Nanobody mutations at the interface with a DUF4357 protein

The target was a DUF4357 domain-containing protein from Alphaproteobacteria. The binding site spanned several strands and their adjoining loops, mixing small hydrophobic patches with charged side chains. All structures and binding changes described here were computational predictions rather than experimental observations.

Target sequence: MSVEYVLERQLAVAHGYPSTGGSRPKFVVKAGSTAMKDGSPNVKRKTWLTDELVRKGILAPDPRNPSLWVFQQDHEFSSASAAGDVINDGNLSAPQYWKNTTTGKSLKEDLASNP

Starting nanobody: EVQLVESGGGLVQPGGSLRLSCAASGFLLEFFMMSWVRQAPGKGLEWVATITGNEGITYYVDSVKGRFTISRDNAKKSLYLQMNSLRAEDTAVYYCARALYFIAGGGLEYYFEHRGQGTLVTVSS

Predicted complex (target, then binder):
């Protein structure tokens, strides 16, 4: 069973896990995770990746909270940082912000302990 | 390994109260949305209540609003359901579960990825 990580950003809560090995693994965000719609309103640039996921229906509006998207299926990102950028709707230094749901340690800490 | 163990069920008269507990292990409870669900004899699972992981926001099915209270103690790794003013229709096996949700054609749907073995609540005179 793979180790599960959580990222909490403002109202968004996302769960995921590294899907490949190495120091810069690919990263799956699980269905049911949420992402901020306008997480950084003072930032002039959104990632194109969010727009693509919305167009494909991988992200759908959350009827309980108009500020959130909900992942409709598991989605593999090129990295934990790429996933974090979508969850935060803006740049985020991701490995230190993803927390191991069993230990509370960051993904960065876990990767360093197990190169 | 994720484990959820429910307790606190029993036989109670209509109008009575029970407090259910759920002991969680293998994960940090505060990181997950948690729910109580129930299954009456011969019926499917019915969602009862949910508490969110980060903000502790609570949601209830209409039939239990004002009577049931979901709560959580992260230090004790325990989830609770306080059930007051019990009615015969509350008779069911009660499960705690880690919850997910999705947007389906008719709106919000809950899915439960892990649950315990359940605890039986019987409301009968």
């Amino acid at each position: 069973m793979s180790v599960e990580y959580v990222l909490e950003r403002q109202l968004a809560v996302a769960h995921g896990y590294p899907s490949t090995g190495g120091s810069r693994p690919k990263f799956v965000v699980k269905a049911g995770s949420t992402a901020m719609k306008d997480g950084s309103p003072n930032v002039k640039r959104k990632t194109w990746l969010t727009d693509e996921l919305v167009r494909k229906g991988i992200l759908a509006p959350d009827p309980r909270n108009p500020s959130l998207w909900v992942f409709q299926q598991d989605h593999e990102f090129s990295s934990a940082s790429a996933a974090g950028d979508v969850i935060n709707d803006g740049n985020l230094s991701a490995p230190q912000y993803w927390k191991n749901t069993t230990t509370g340690k960051s993904l960065k800490e876990d990767l360093a302990s197990n190169p | 390994e994720v484990q959820l163990v429910e307790s606190g069920g029993g036989l109670v008269q209509p109008g009575g109260s029970l407090r259910l507990s759920c002991a969680a292990s293998g994960f940090l409870l505060e990181f997950f949305m948690m729910s109580w669900v129930r299954q009456a004899p011969g019926k499917g699972l019915e969602w009862v209540a949910t508490i969110t992981g980060n903000e502790g926001i609570t949601y209830y099915v209409d039939s239990v609003k004002g009577r049931f209270t979901i709560s959580r103690d992260n230090a004790k790794k325990s989830l609770y359901l306080q059930m007051n003013s019990l009615r015969a229709e509350d008779t069911a096996v009660y499960y705690c579960a880690r919850a997910l949700y999705f947007i389906a054609g008719g709106g919000l749907e809950y899915y439960f990825e892990h649950r315990g073995q359940g605890t039986l609540v019987t409301v009968s005179s």

Numbering is sequential along each chain, not by an antibody scheme, and residues belong to the binder unless labelled as the target's. At the start, CDR1 residue L28 lay along target T101 to T103, F31 rested against target V6, K99 and T101, and F32 met target E4, H15 and T101. In CDR3, R98 and E113 formed salt bridges with target E4 and K30, respectively, while Y101 contacted target T34, D62 and V70. Each trial was compared with the parent sequence, meaning the best design up to that point.

Trial 1. E30K/I103V/F112Y was predicted to be tolerated, with no clear gain, and was not kept. V103 in CDR3 settled against target P63 and R64, where isoleucine had only grazed the proline. Neither of the other new side chains made a lasting contact.

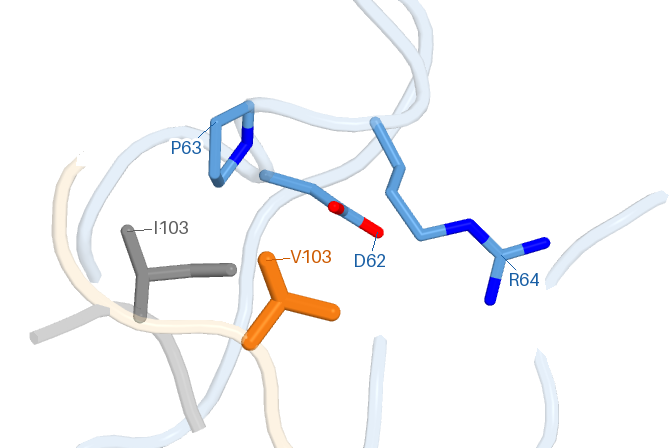
I103V near target D62, P63 and R64, with the old binder overlaid on the new pose, the old side chain gray, the new one orange and target residues blue. Only one of the repeated predictions is pictured each time, with dashes for its possible hydrogen bonds; the discussion ignores those that don't recur across predictions.

Trial 2. M33E/N54K/L100R/I103V increased predicted affinity and became the parent sequence. Two largely idle positions gained salt bridges, E33 in CDR1 with target R64 and K54 in CDR2 with target E8. In CDR3, R100 hydrogen-bonded to the backbone of target A31, and the V103 backbone bonded to target Q72. Complementary charges plausibly helped, although no mutation was tested alone.

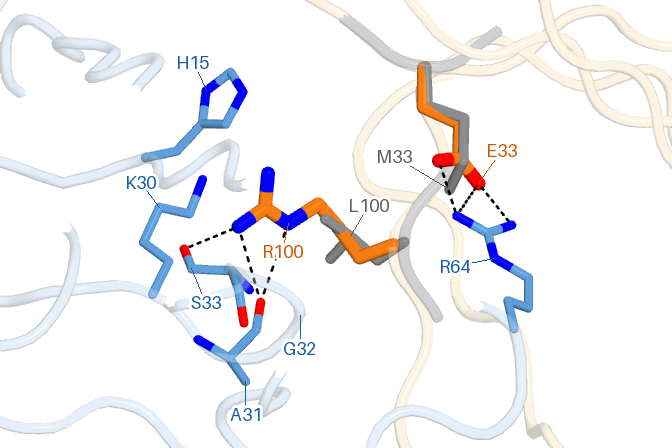
L100R and M33E with target K30, A31 and R64.

Trial 3. F31Y/F32I/Y110I/Y111M was predicted to destabilize the complex strongly and was dropped. Y31 preserved the phenylalanine's contacts, but I32 no longer reached target E4 or H15, suggesting that the ring had filled that space better. I110 in CDR3 could not replace the tyrosine's hydrogen bond to target R64, and R100 and Y101 each lost a hydrogen bond too.

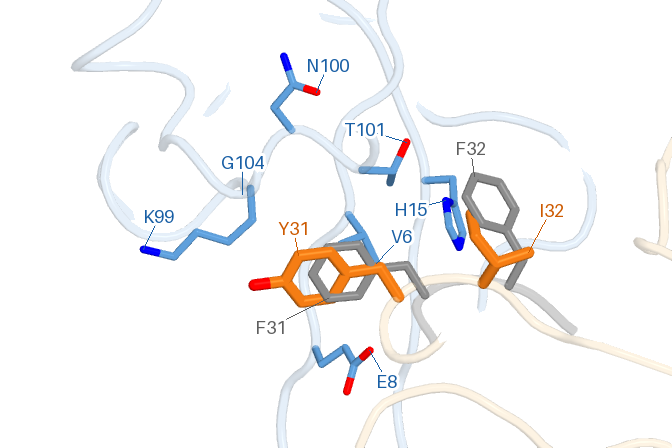
F31Y and F32I among target V6, H15, K99 and T101.

Trial 4. Y59D/Y101D/Y110Q gave far lower predicted affinity and was rejected. In the parent sequence, all three tyrosines, from CDR2 and CDR3, had engaged target R64. The mutant could not be placed reliably, so its contacts were unknown. Removing three rings and introducing an acid near target D62 were possible causes.

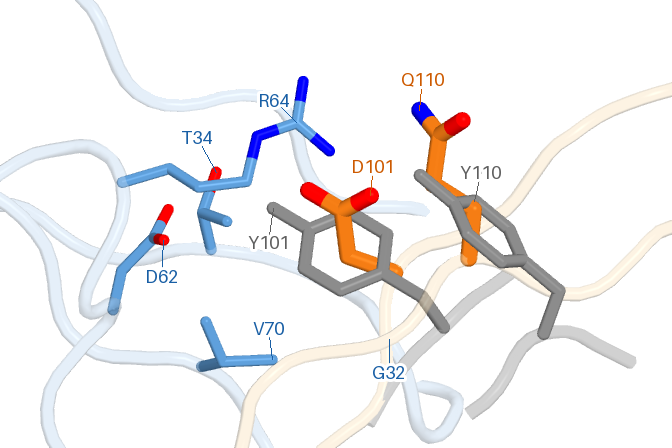
Y101D and Y110Q with target D62, R64 and V70.

Trial 5. G26L/Y59S/Y111L was predicted to be damaging and was set aside. L26 in CDR1 gained a backbone hydrogen bond to target T102, while position 111 stayed out of contact. Target R64 lost both the packing from position 59 and the hydrogen bond from Y110, which may have outweighed that gain.

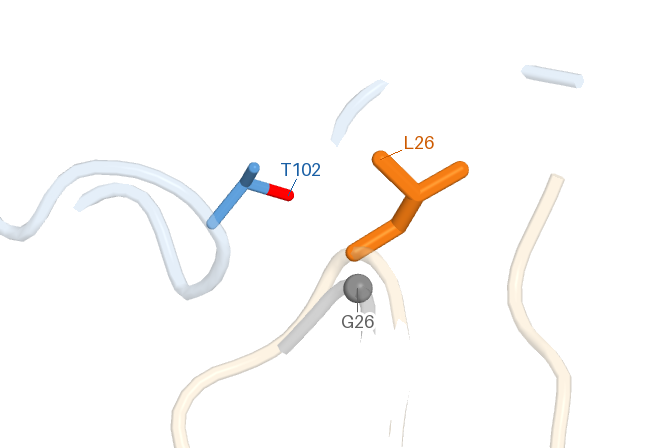
G26L beside target T102.

Trial 6. With E30Y/K54Y/L108W/E113Q, predicted affinity decreased sharply, and the parent sequence stood. Neutral Y54 and Q113 gave up the salt bridges to target E8 and K30. Bulky W108 in CDR3 also lost the leucine's contacts with target P63 and R64. Any of these losses could have contributed.

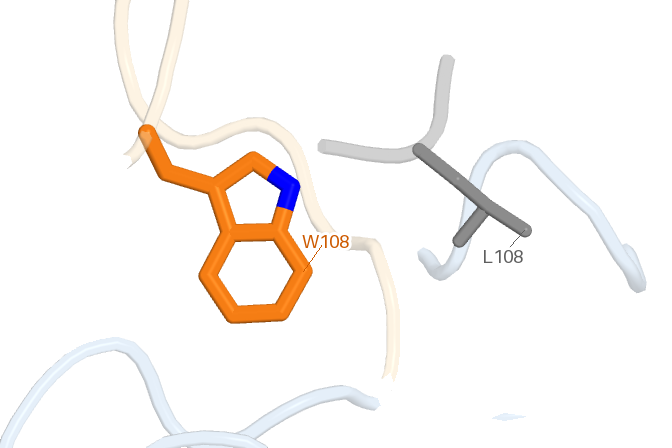
L108W, with the old binder overlaid on the new pose.

Trial 7. G53S/Y101L/L108P was predicted to stabilize the complex and was carried forward. L101 lay against target R64 and V70 without the tyrosine's hydrogen bonds to target D62 and R64, so those bonds appeared dispensable here. P108 retained contact with target P63 and R64 and may have stiffened CDR3, while S53 in CDR2 merely brushed target E8 and V13. Their separate contributions were unresolved.

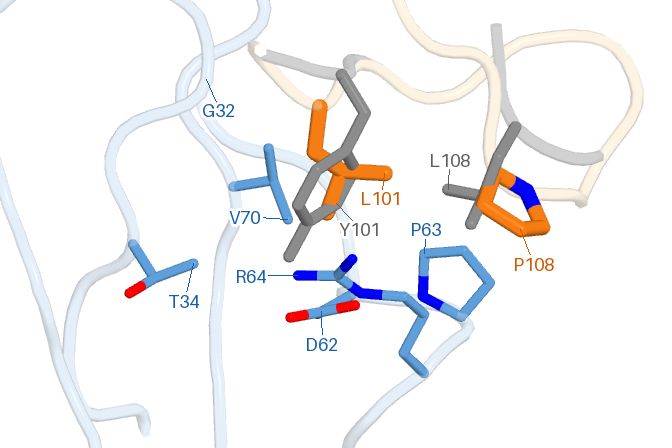
Y101L and L108P near target D62, P63, R64 and V70.

Trial 8. F27V/P108L/Y110G lowered predicted affinity and was not kept. Position 27 in CDR1 remained peripheral, but G110 lost the hydrogen bond to target R64. L108 made no stable contact, although leucine had fitted there earlier, hinting that the nearby glycine had loosened the loop.

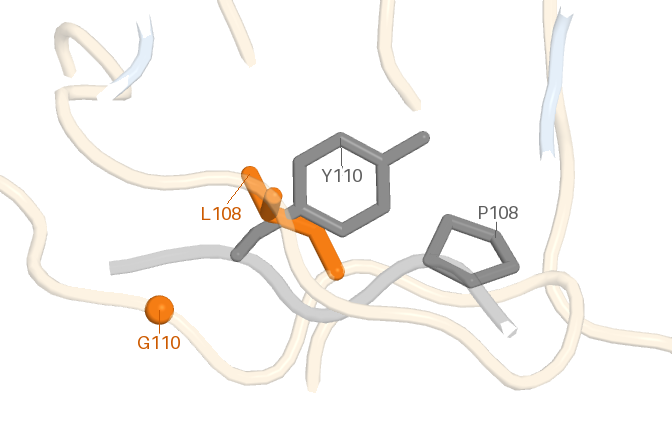
P108L and Y110G, with the old binder superimposed on the new pose.

Trial 9. A99S/E109A was predicted to be advantageous and became the parent sequence. Neither CDR3 position held a contact with the target before or after. Elsewhere, K54 gained packing against target Q10 and L11, while V103 left target V70. The effect was presumably indirect, as the contacts offered no clear explanation.

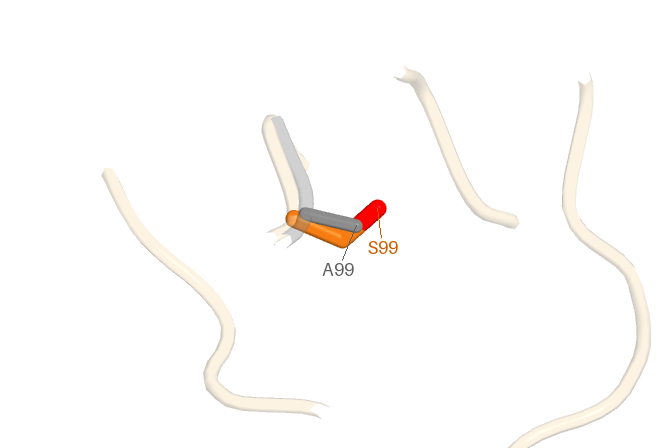
A close view of A99S.

Trial 10. F32V/P108Y was predicted to be severely damaging and was discarded. Y108 still met target P63 and R64, but the small V32 lost target E4 and T101 and only grazed target H15. K54 also withdrew from target Q10 and L11. As in trial 3, losing the ring at position 32 was a likely contributor.

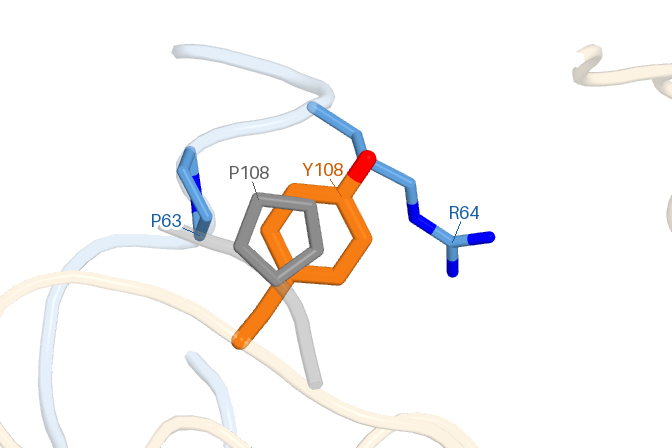
P108Y beside target P63 and R64.

Trial 11. For F31N/L101W, predicted affinity was much lower, and neither mutation was kept. N31 retained the backbone hydrogen bond to target H15 but lost target K99, whose long aliphatic chain can suit a phenyl ring. W101 exchanged target V70 for target D62 and P63, and P108 lost target R64, possibly through crowding.

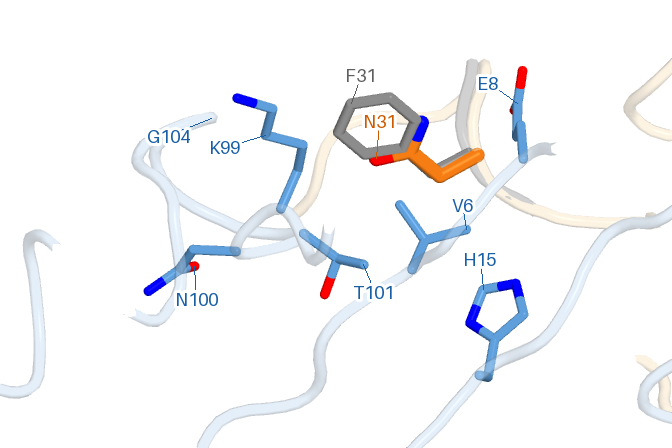
F31N among target V6, H15, K99 and T101.

Trial 12. T58P/S99A left predicted affinity about the same, so the parent sequence stayed. Neither position engaged the target, while V103 regained target V70 and K54 lost target L11. Restoring alanine at no clear cost suggested that E109A had mattered more in trial 9, though the accompanying CDR2 proline left this uncertain.

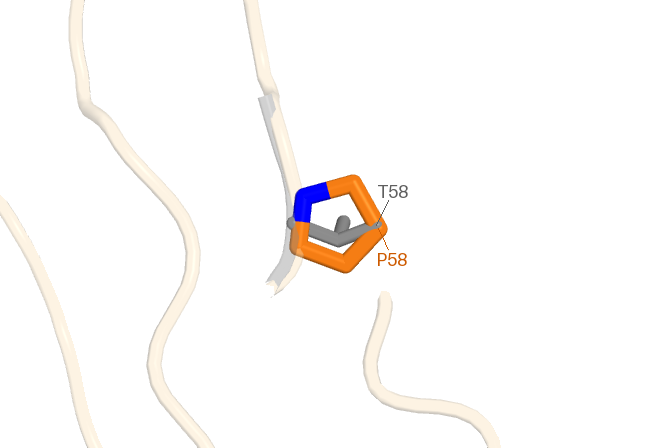
A close view of T58P.

Trial 13. E30K/T58A was predicted to be tolerated but brought no advantage and was not adopted. Position 30 in CDR1 only skimmed target E8 with either charge, and position 58 stayed off the interface. An opposite charge nearby apparently offered little without a salt bridge.

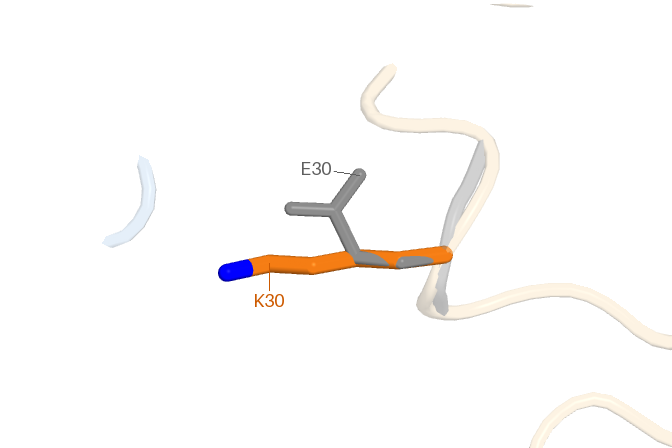
A close view of E30K.

Trial 14. R98K/F102Y/V103Q/P108V decreased predicted affinity and was dropped. K98 kept the positive charge but lost the salt bridge to target E4, perhaps lacking arginine's reach. Q103 still touched target P63 but lost both packing and the backbone bond with target Q72. Contacts at positions 102 and 108 were unchanged.

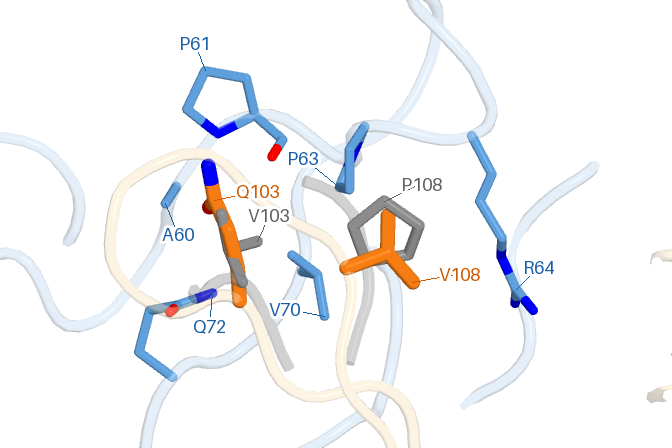
V103Q and P108V near target P63, R64, V70 and Q72.

Trial 15. F31N/F32Y/K54L/E55I was predicted to destabilize the complex greatly and was rejected. N31 kept only its backbone bond, L28 pulled away from target T101 and T102, and L54 could not hydrogen-bond to the backbone of target Q10. A new bond from Y32 to target E4 and packing of I55 against target L11 and V13 apparently did not compensate.

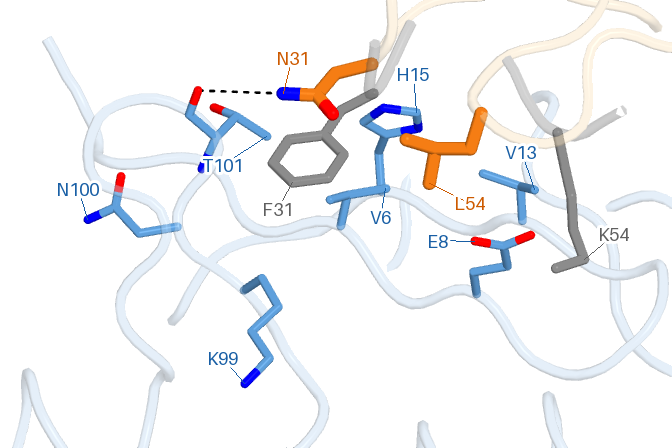
F31N and K54L with target V6, E8, V13, H15 and T101.

Trial 16. F31P/Y59H/P108N gave far lower predicted affinity and was not retained. P31 kept target V6 and the backbone bond to target H15 but lost target K99 and T101, again suggesting a need for a large side chain. H59 stayed against target R64, whereas N108 lost it. K54 traded packing on target Q10 and L11 for a salt bridge with target E8.

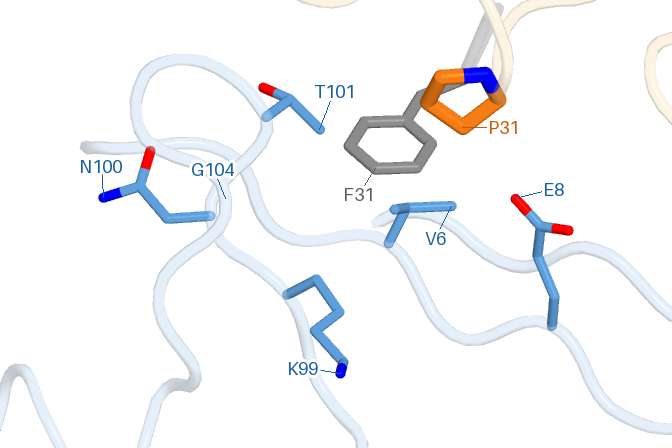
F31P among target V6, K99 and T101.

Trial 17. G26D/F27R/L101V was predicted to be damaging, leaving the parent sequence in place. The new CDR1 charges found no partners, and K54 lost its hydrogen bond to target Q10. V101 touched target R64 but not target V70, probably because valine is shorter than leucine.

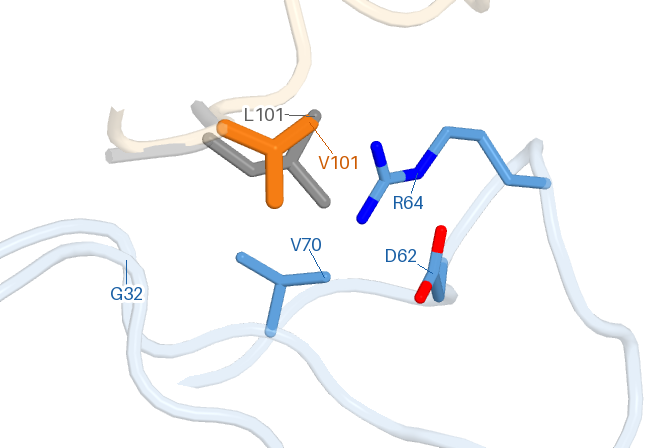
L101V near target D62, R64 and V70.

The best design came from trial 9 and carried M33E/G53S/N54K/A99S/L100R/Y101L/I103V/L108P/E109A. Its predicted affinity was far higher than that of the starting nanobody, and its interface was modelled with confidence.

Final nanobody: EVQLVESGGGLVQPGGSLRLSCAASGFLLEFFEMSWVRQAPGKGLEWVATITSKEGITYYVDSVKGRFTISRDNAKKSLYLQMNSLRAEDTAVYYCARSRLFVAGGGPAYYFEHRGQGTLVTVSS

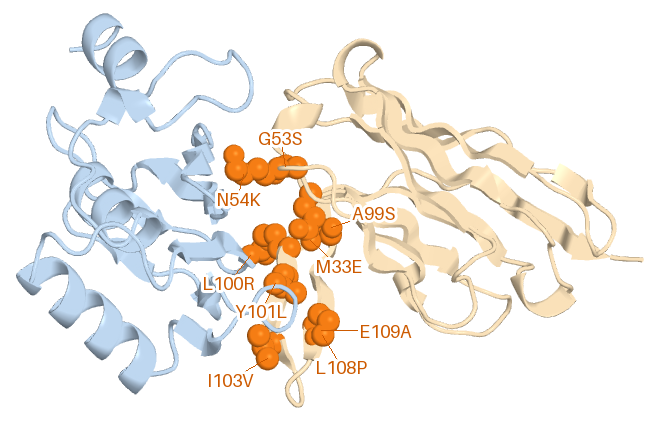
The final complex, with the target pale blue, the binder pale orange and side chains that differ from the start as orange spheres.

Overall, the predictions favored a hydrophobic CDR1, with L28 along the target's threonine loop and phenylalanines at 31 and 32 over target V6, H15, K99 and T101. They also favored surrounding target R64 with an acid at 33, tyrosines at 59 and 110, and proline at 108. Beside these, modest aliphatic side chains suited the surface, with L101 reaching target V70 and V103 meeting target P63 and Q72. Polar contacts completed the interface: R98 and E113 paired with target E4 and K30, while K54 and R100 bonded to the target backbone at Q10 and A31.

Because mutations came in groups, these preferences remained inferences. The predictions argued against shrinking 31 or 32, stripping the tyrosines around target R64, replacing leucine at 101 with valine or tryptophan, and breaking the salt bridges. Positions 30 and 58 appeared to leave the most room for change.